Designing a minibinder against serine acetyltransferase

The target was serine acetyltransferase from Bacillota, an enzyme of cysteine biosynthesis; the sequence used may represent one domain of it. The site lay near its N-terminus, on helices and adjoining loops bearing hydrophobic and basic side chains.

Target sequence: MKLFYFIYNWSRKFKGGVFLLRVLYGFECPRKAKIGKNVNFEHRGMGTVVSSNAIIGDNVTIQHHVTLGIKNDDDRIIIGENCFIGAYAFILGNVKIGANSKIGAGTMVLHDVPAGSTVVNPVELKFLASKEDVQ

Starting binder, with 68 residues and three helices: MSPEEIRRNLEEFTIEDLIILIDAIEYQLRLAENGEDMGDYIATPEDVASAENVLAIARDVLAEKLSQ

Predicted starting complex, target first:
Amino acid sequence: MKLFYFIYNWSRKFKGGVFLLRVLYGFECPRKAKIGKNVNFEHRGMGTVVSSNAIIGDNVTIQHHVTLGIKNDDDRIIIGENCFIGAYAFILGNVKIGANSKIGAGTMVLHDVPAGSTVVNPVELKFLASKEDVQ
Amino acid sequence: MSPEEIRRNLEEFTIEDLIILIDAIEYQLRLAENGEDMGDYIATPEDVASAENVLAIARDVLAEKLSQ
């Protein structure tokens, strides 16, 4: 973990650190992304992509394989303080996540989330019957 | 980070992690020198100087550890 945090801290000032995060950890975290204090990137940021327009508040926890992506150049993702972003969450577009919110694993977020929310995808499994089980 | 802070951090590394860091920075500097495609990353003179500084300190720390 010492190597990761050294490279991460270096990346906040110099693009050399950004390149090494990508090559060594599979973590895309550009220098222009504004990231607050005590942000925890779980699993050394594995599979996580942070857009250059992202603003991440203090004390946020981001699990692995999180996407903070834009659709348009003007889009901006803002994550308020003390949020938890579950693994494989996909936040896309011009989105503000209010402070103290929790985004469940695998959740796709395309719209603003009020502060203090817990957001999950309502996943319904559809079991397709085989011909032998049709009754 | 200051040179002193960098050195303090690197002194806590294992020899293996120092070698990984050194090799990775050497590779990075070679790409920047040759103008190689590093994705959307374009090294400025300041970025290159920063990498050279970290590399020099890392080499010094590694040499000290190997002499112990």
């Amino acid at each position: 973990m010492k190597l990761f945090y050294f490279i991460y801290n270096w990346s906040r000032k110099f693009k050399g650190g950004v390149f090494l995060l990508r090559v060594l950890y599979g973590f895309e975290c550009p220098r222009k992304a504004k990231i607050g204090k005590n942000v925890n990137f779980e699993h050394r940021g594995m599979g996580t992509v942070v857009s250059s327009n992202a603003i991440i508040g203090d004390n946020v926890t981001i699990q692995h394989h999180v996407t903070l992506g834009i659709k348009n150049d003007d889009d901006r993702i803002i994550i308020g303080e003390n949020c938890f972003i579950g693994a494989y969450a996909f936040i896309l577009g011009n989105v503000k996540i209010g402070a103290n919110s929790k985004i469940g694993a695998g959740t796709m977020v395309l719209h603003d989330v009020p502060a203090g929310s817990t957001v999950v995808n309502p996943v319904e499994l559809k079991f397709l019957a085989s011909k032998e089980d049709v009754q | 980070m200051s040179p002193e802070e960098i050195r303090r951090n690197l002194e806590e590394f294992t020899i293996e992690d120092l070698i990984i860091l050194i090799d990775a920075i050497e590779y990075q500097l070679r790409l920047a020198e040759n103008g190689e495609d590093m994705g959307d990353y374009i090294a400025t003179p300041e970025d290159v100087a920063s990498a050279e500084n970290v590399l020099a300190i890392a080499r010094d720390v590694l040499a000290e550890k190997l002499s112990q």

All structures and changes in binding described here were computed, and none was measured. Each trial mutated the working design, meaning the best binder found up to that point.

Trial 1. The mutations were L to F at position 10 (helix 1), I to S at position 20 (helix 2) and E to P at position 46 (helix 3). Predicted affinity fell sharply. Binder L10 had rested on target F6, and I20 on target L3 and L24, while E46 only grazed target F14. The variant could not be placed reliably. Lost hydrophobic surface or a proline-disturbed helix might have been responsible.

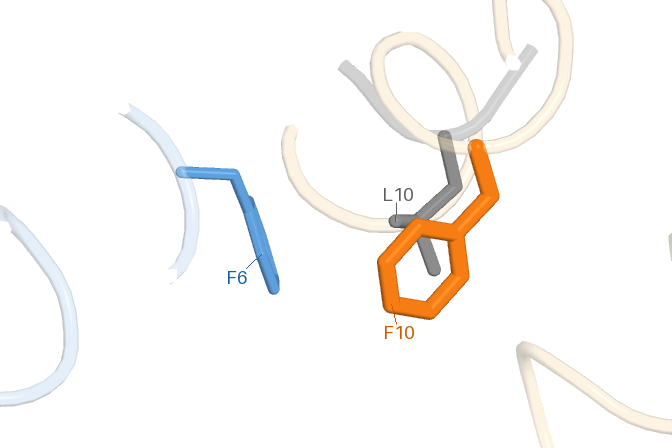
L to F at position 10 near target F6, with the old side chain gray, the new one orange and the target blue. Each close-up shows one of several predicted models, with close polar atoms joined by dashes; a bond that most other predictions lack is treated as absent in the text.

Trial 2. Two loop mutations, D to E at position 40 and Y to N at position 41, accompanied V to F at position 54 in helix 3. The calculation strongly disfavored them. Originally D40 formed a salt bridge with target R22, Y41 met target K15 and the G16 backbone, and V54 lay against target F6 and W10. No dependable pose emerged to show which change mattered.

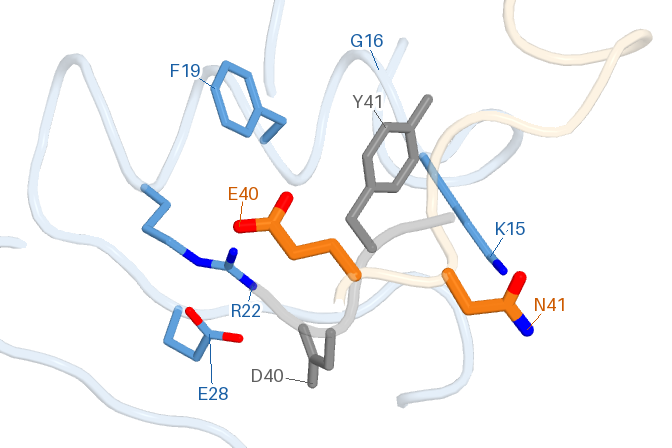
Y to N at position 41 and D to E at position 40 near target K15, G16, R22 and E28, with the variant overlaid on the earlier pose.

Trial 3. Changing E to R at position 11, in helix 1, left predicted affinity about the same. Neither side chain made lasting contact with the target, which probably explains why a charge reversal mattered so little. The mutation was not kept.

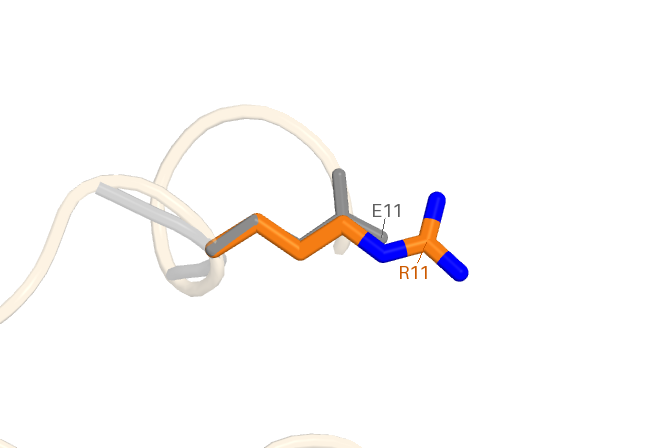
E to R at position 11, with no target residue close enough to draw.

Trial 4. With V to I at position 54, in helix 3, the binder was predicted to bind better. Isoleucine touched the same target residues, F6 and W10, although binder M1 lost contact with W10. The extra methylene group plausibly filled the space beside these rings more snugly. I54 entered the working design.

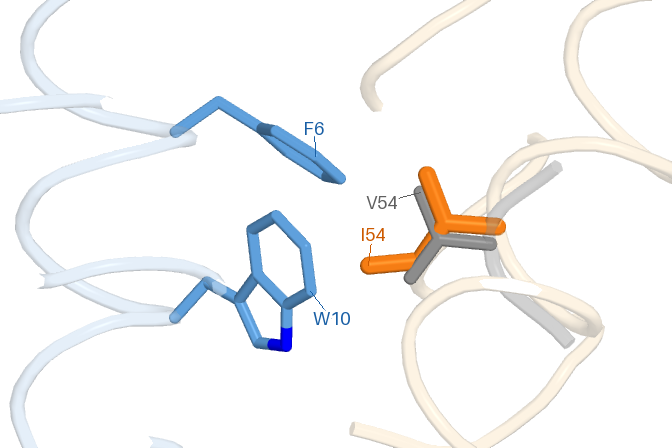
V to I at position 54 beside target F6 and W10.

Trial 5. The mutation S to R at position 50, in helix 3, greatly lowered predicted affinity. Serine had hydrogen-bonded to target W10 and touched F14. Arginine lay against both rings without that bond, and binder Q28 also lost its hydrogen bond to the target G16 backbone. A small polar side chain appeared to suit this spot better than a long charged one.

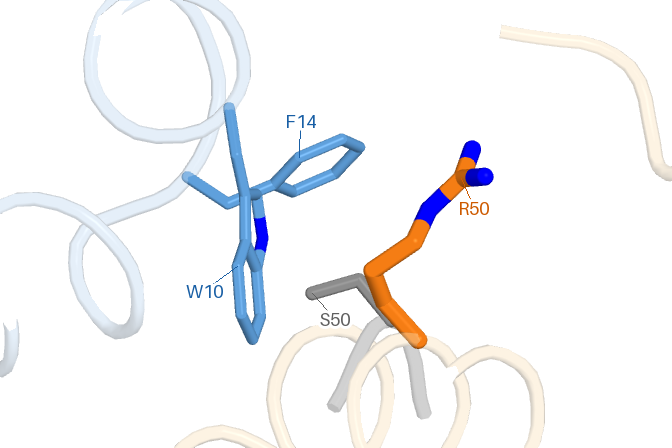
S to R at position 50 beside target W10 and F14.

Trial 6. In helix 2, L to F at position 21 and Y to F at position 27 were combined with S to V at position 50 in helix 3. This variant was predicted to bind far worse. F21 added target W10 and L20 to its neighbors, and F27 stayed on target F19, but binder I20 and A24 lost packing, suggesting crowding. Valine, like arginine before it, gave up the hydrogen bond to target W10.

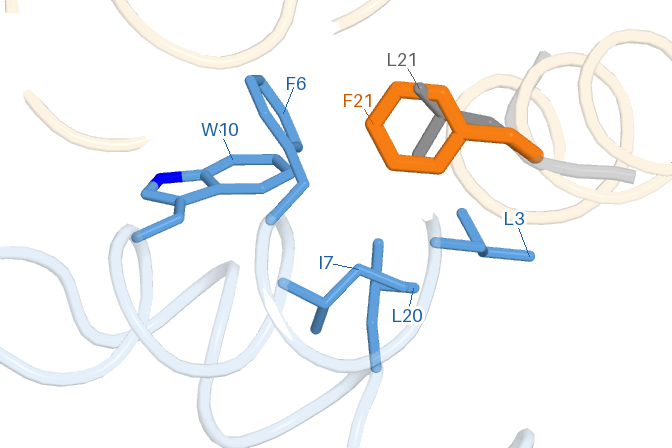
L to F at position 21 among target L3, F6, I7, W10 and L20.

Trial 7. Pairing M to F at position 38, in the loop after helix 2, with D to I at position 47, in helix 3, caused a large fall in predicted affinity. F38 preserved the contact with target F19 and made a backbone hydrogen bond to target R22. I47 still touched target K15 but could not hydrogen-bond to its backbone as aspartate had, a plausible though unisolated cause.

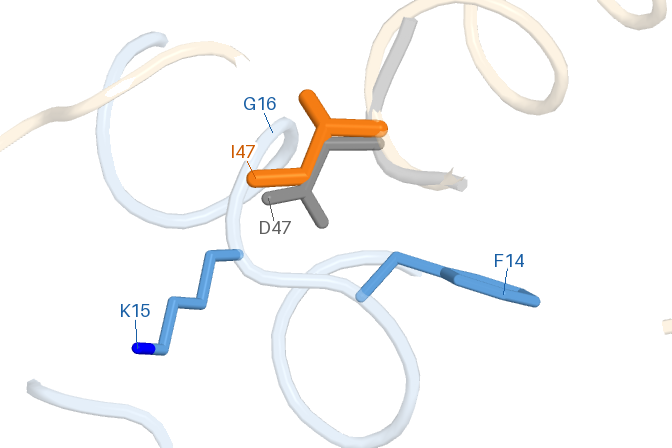
D to I at position 47 near target F14, K15 and G16.

Trial 8. The mutations E to K at position 12 (helix 1) and A to I at position 24 (helix 2) were heavily disfavored by the calculation. The first replaced a salt bridge to target K2 with a pairing of like charges. The second put more bulk against target L20 and L24, and binder I20, L21 and Y27 all lost contacts, as though helix 2 had been wedged away.

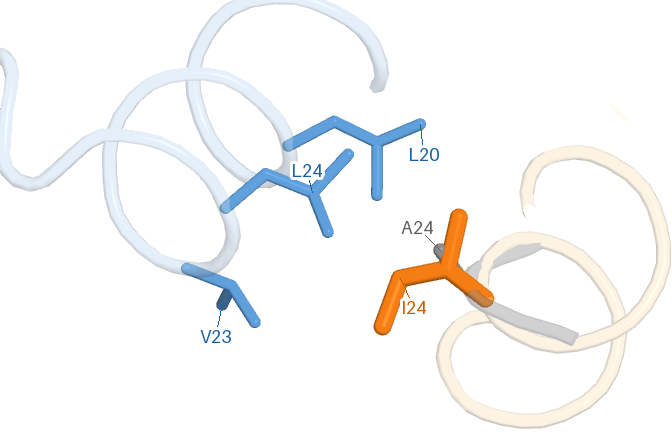
A to I at position 24 beside target L20, V23 and L24.

Trial 9. With N to E at position 9 (helix 1) and Q to Y at position 28 (helix 2), predicted affinity rose. E9 stayed against target F6. Y28 retained the hydrogen bond to the target G16 backbone and offered a broad ring to G16 and F19. Binder Y41 also gained packing on target V18 and R22 and a hydrogen bond to target E28. Both mutations were carried forward, their separate contributions unknown.

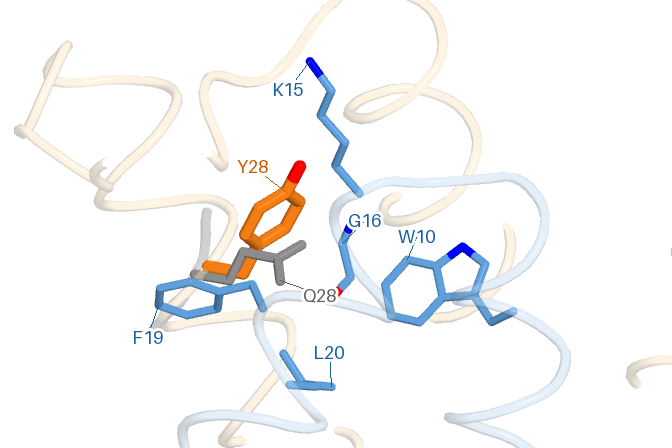
Q to Y at position 28 near target W10, K15, G16, F19 and L20.

Trial 10. Three loop mutations, F to L at position 13, I to P at position 42 and A to P at position 43, gave a binder predicted to bind better. L13 kept target K2 and L3 but no longer reached F6. P42 preserved a backbone hydrogen bond to target K15, which P43 just brushed. Binder D40 regained its salt bridge with target R22, while Y41 lost its new packing. The prolines may have stiffened the loop in a useful shape. All three joined the working design.

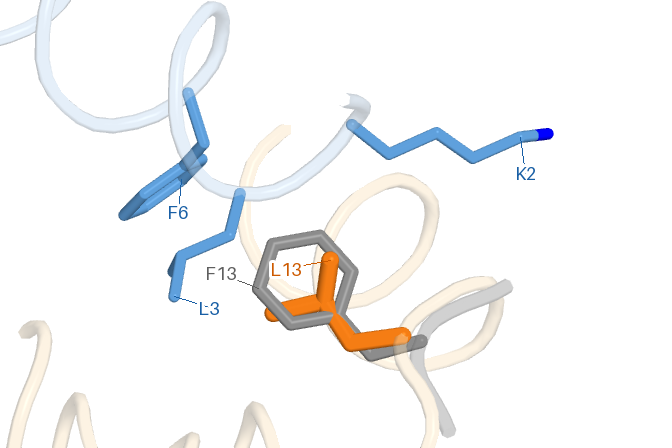
F to L at position 13 near target K2, L3 and F6.

Trial 11. Y to W at position 27 and Y to S at position 28, both in helix 2, came with D to F at position 47. Predicted affinity dropped steeply. W27 reached target V23 as well as F19, but S28 lost the hydrogen bond to target G16 and most of its packing. F47 lay on target W10 and G16, abandoning the K15 backbone bond. Added aromatic surface apparently could not replace these polar anchors.

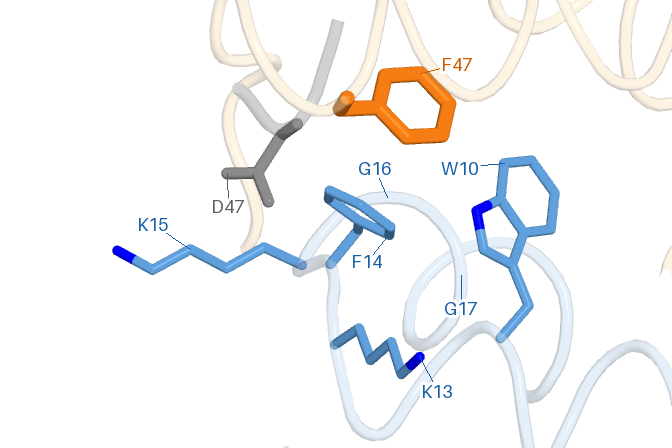
D to F at position 47 near target W10, F14, K15 and G16.

Trial 12. The binder carrying L to V at position 21, A to K at position 24 and Y to H at loop position 41 was predicted to bind much worse. It also adopted a different pose. V21 moved from target L3, F6 and I7 toward W10 and F19; K24 met target L3, F6 and L20; and H41 reached target R44 and M46. Shrinking one central side chain while enlarging and charging another probably spoiled the original fit.

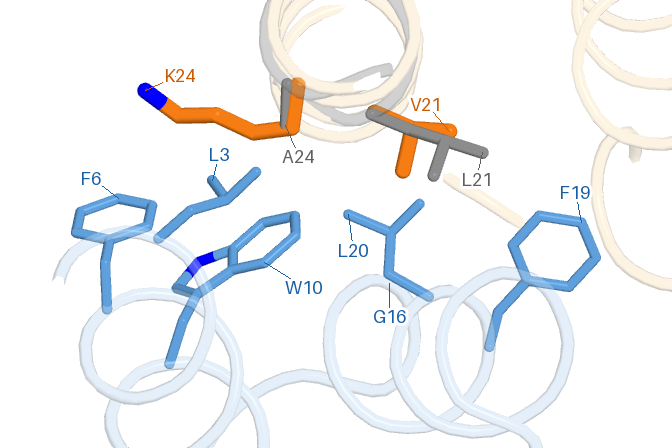
L to V at position 21 and A to K at position 24 near target L3, F6, W10, F19 and L20, with the old binder overlaid on the new pose.

Trial 13. Combining E to D at position 9, L to F at position 10 and M to K at position 38 lowered predicted affinity. The shorter D9 scarcely reached target F6, though F10 still lay against it. K38 lost both the packing on target F19 and the backbone bond to target R22, whose positive charge may have repelled it.

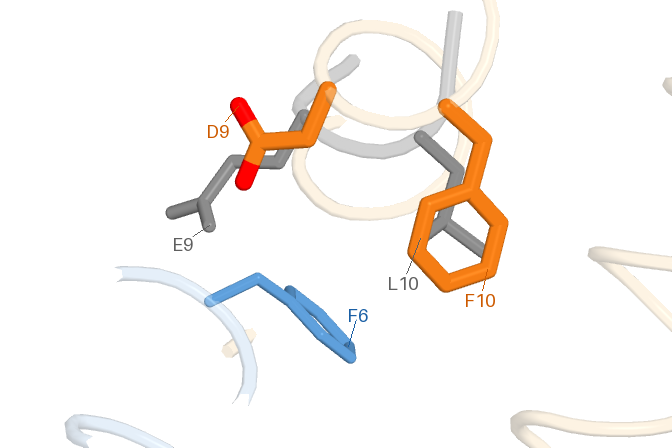
E to D at position 9 and L to F at position 10 beside target F6.

Trial 14. The calculation strongly disfavored L to Y at position 10, L to F at position 13 and D to Q at position 47 together. Y10 and F13 both touched target F6, but binder I25 left target W10, and the D40 salt bridge to target R22 disappeared. Q47 touched target F14 and K15 without the backbone hydrogen bond, so even a polar replacement did not reproduce aspartate's role.

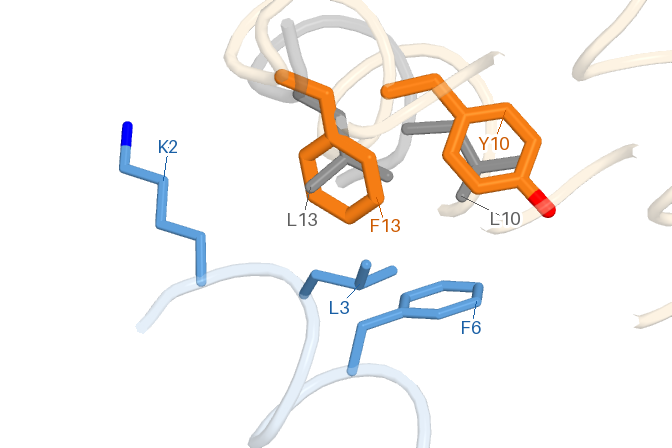
L to F at position 13 and L to Y at position 10 near target K2, L3 and F6.

Trial 15. Mutating M to I at position 1, the binder's N-terminus, made no appreciable difference to predicted binding. Methionine had touched target F6, whereas isoleucine found no stable partner, suggesting that this contact contributed little. M1 was retained.

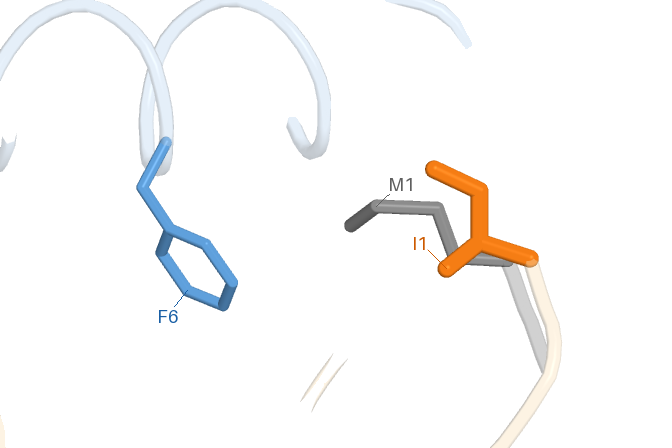
M to I at position 1 near target F6.

Trial 16. With P to R at position 43, in the loop before helix 3, predicted affinity fell. Proline had only skimmed target K15, and arginine made no persistent contact. Yet binder Y28 lost its hydrogen bond to target G16, and D40 its salt bridge to target R22. Proline therefore seemed to act indirectly, perhaps by holding the loop's shape, although added positive charge could also have hurt.

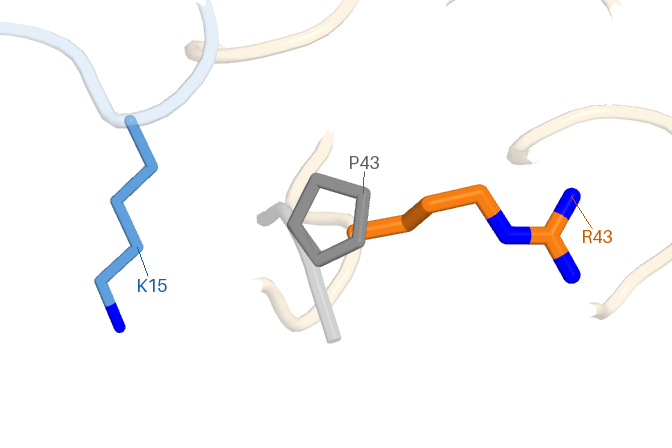
P to R at position 43 near target K15.

Trial 17. E to P at position 9, Y to Q at position 28 and I to V at position 54 produced a binder predicted to bind worse. All three positions kept their target partners, so the contacts did not explain the decline. Two mutations undid earlier accepted changes, and proline may have strained helix 1.

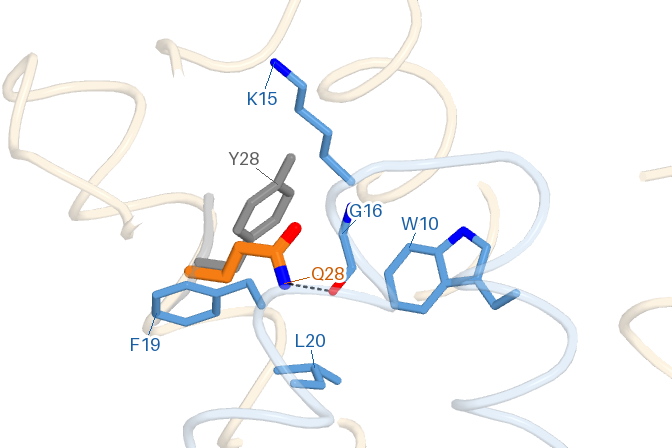
Y to Q at position 28 near target W10, K15, G16, F19 and L20.

Trial 18. After E to D at position 12 and D to Y at position 40, predicted affinity was essentially unchanged. The salt bridges to target K2 and R22 both vanished, suggesting that neither was indispensable. Removing binder D40 from beside the like-charged target E28 may have offset some of the loss. Neither mutation was kept.

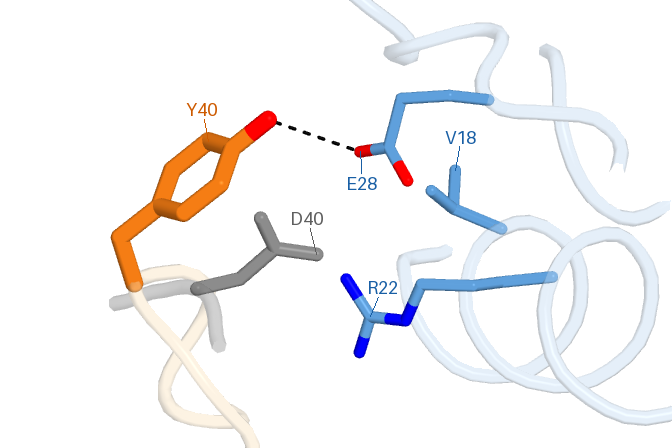
D to Y at position 40 near target V18, R22 and E28.

The best design overall came from trial 10 and combined E9, L13, Y28, P42, P43 and I54. It was predicted to bind far better than the starting binder, with a confidently modelled interface.

Final sequence: MSPEEIRRELEELTIEDLIILIDAIEYYLRLAENGEDMGDYPPTPEDVASAENILAIARDVLAEKLSQ

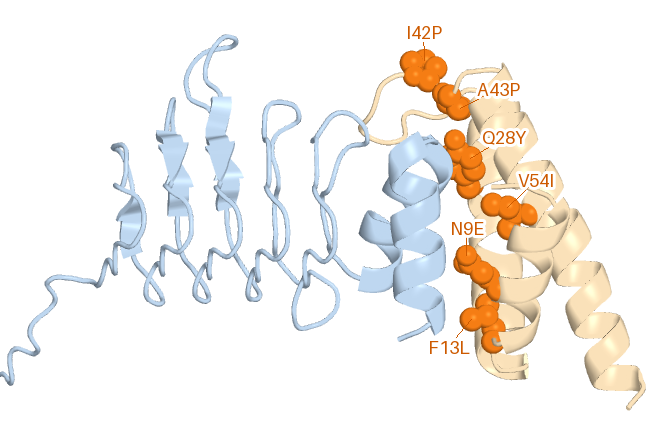
The final complex, with the target pale blue, the binder pale orange and side chains that differ from the start as orange spheres.

The predictions favored a closely fitted hydrophobic center. Binder I6, L10, L13, I20, L21 and I25 covered target L3, F6, I7, W10 and L24, while a small alanine at position 24 sat against target L20 and L24. Isoleucine was preferred to valine at position 54, beside target F6 and W10. Binder Y27, Y28, L31 and M38 surrounded target F19.

Around this center, the calculations favored specific hydrogen bonds: binder S50 to target W10, D47 to the target K15 backbone and Y28 to the target G16 backbone. Proline at position 43 was preferred to arginine despite making little contact. Binder positions 1 and 11, and the salt bridges from positions 12 and 40, appeared more forgiving.

The predictions argued against arginine at position 50 and, less directly because other mutations came with them, against aromatics at position 10, resizing L21, enlarging A24, replacing D47 and placing lysine near target K2 or R22.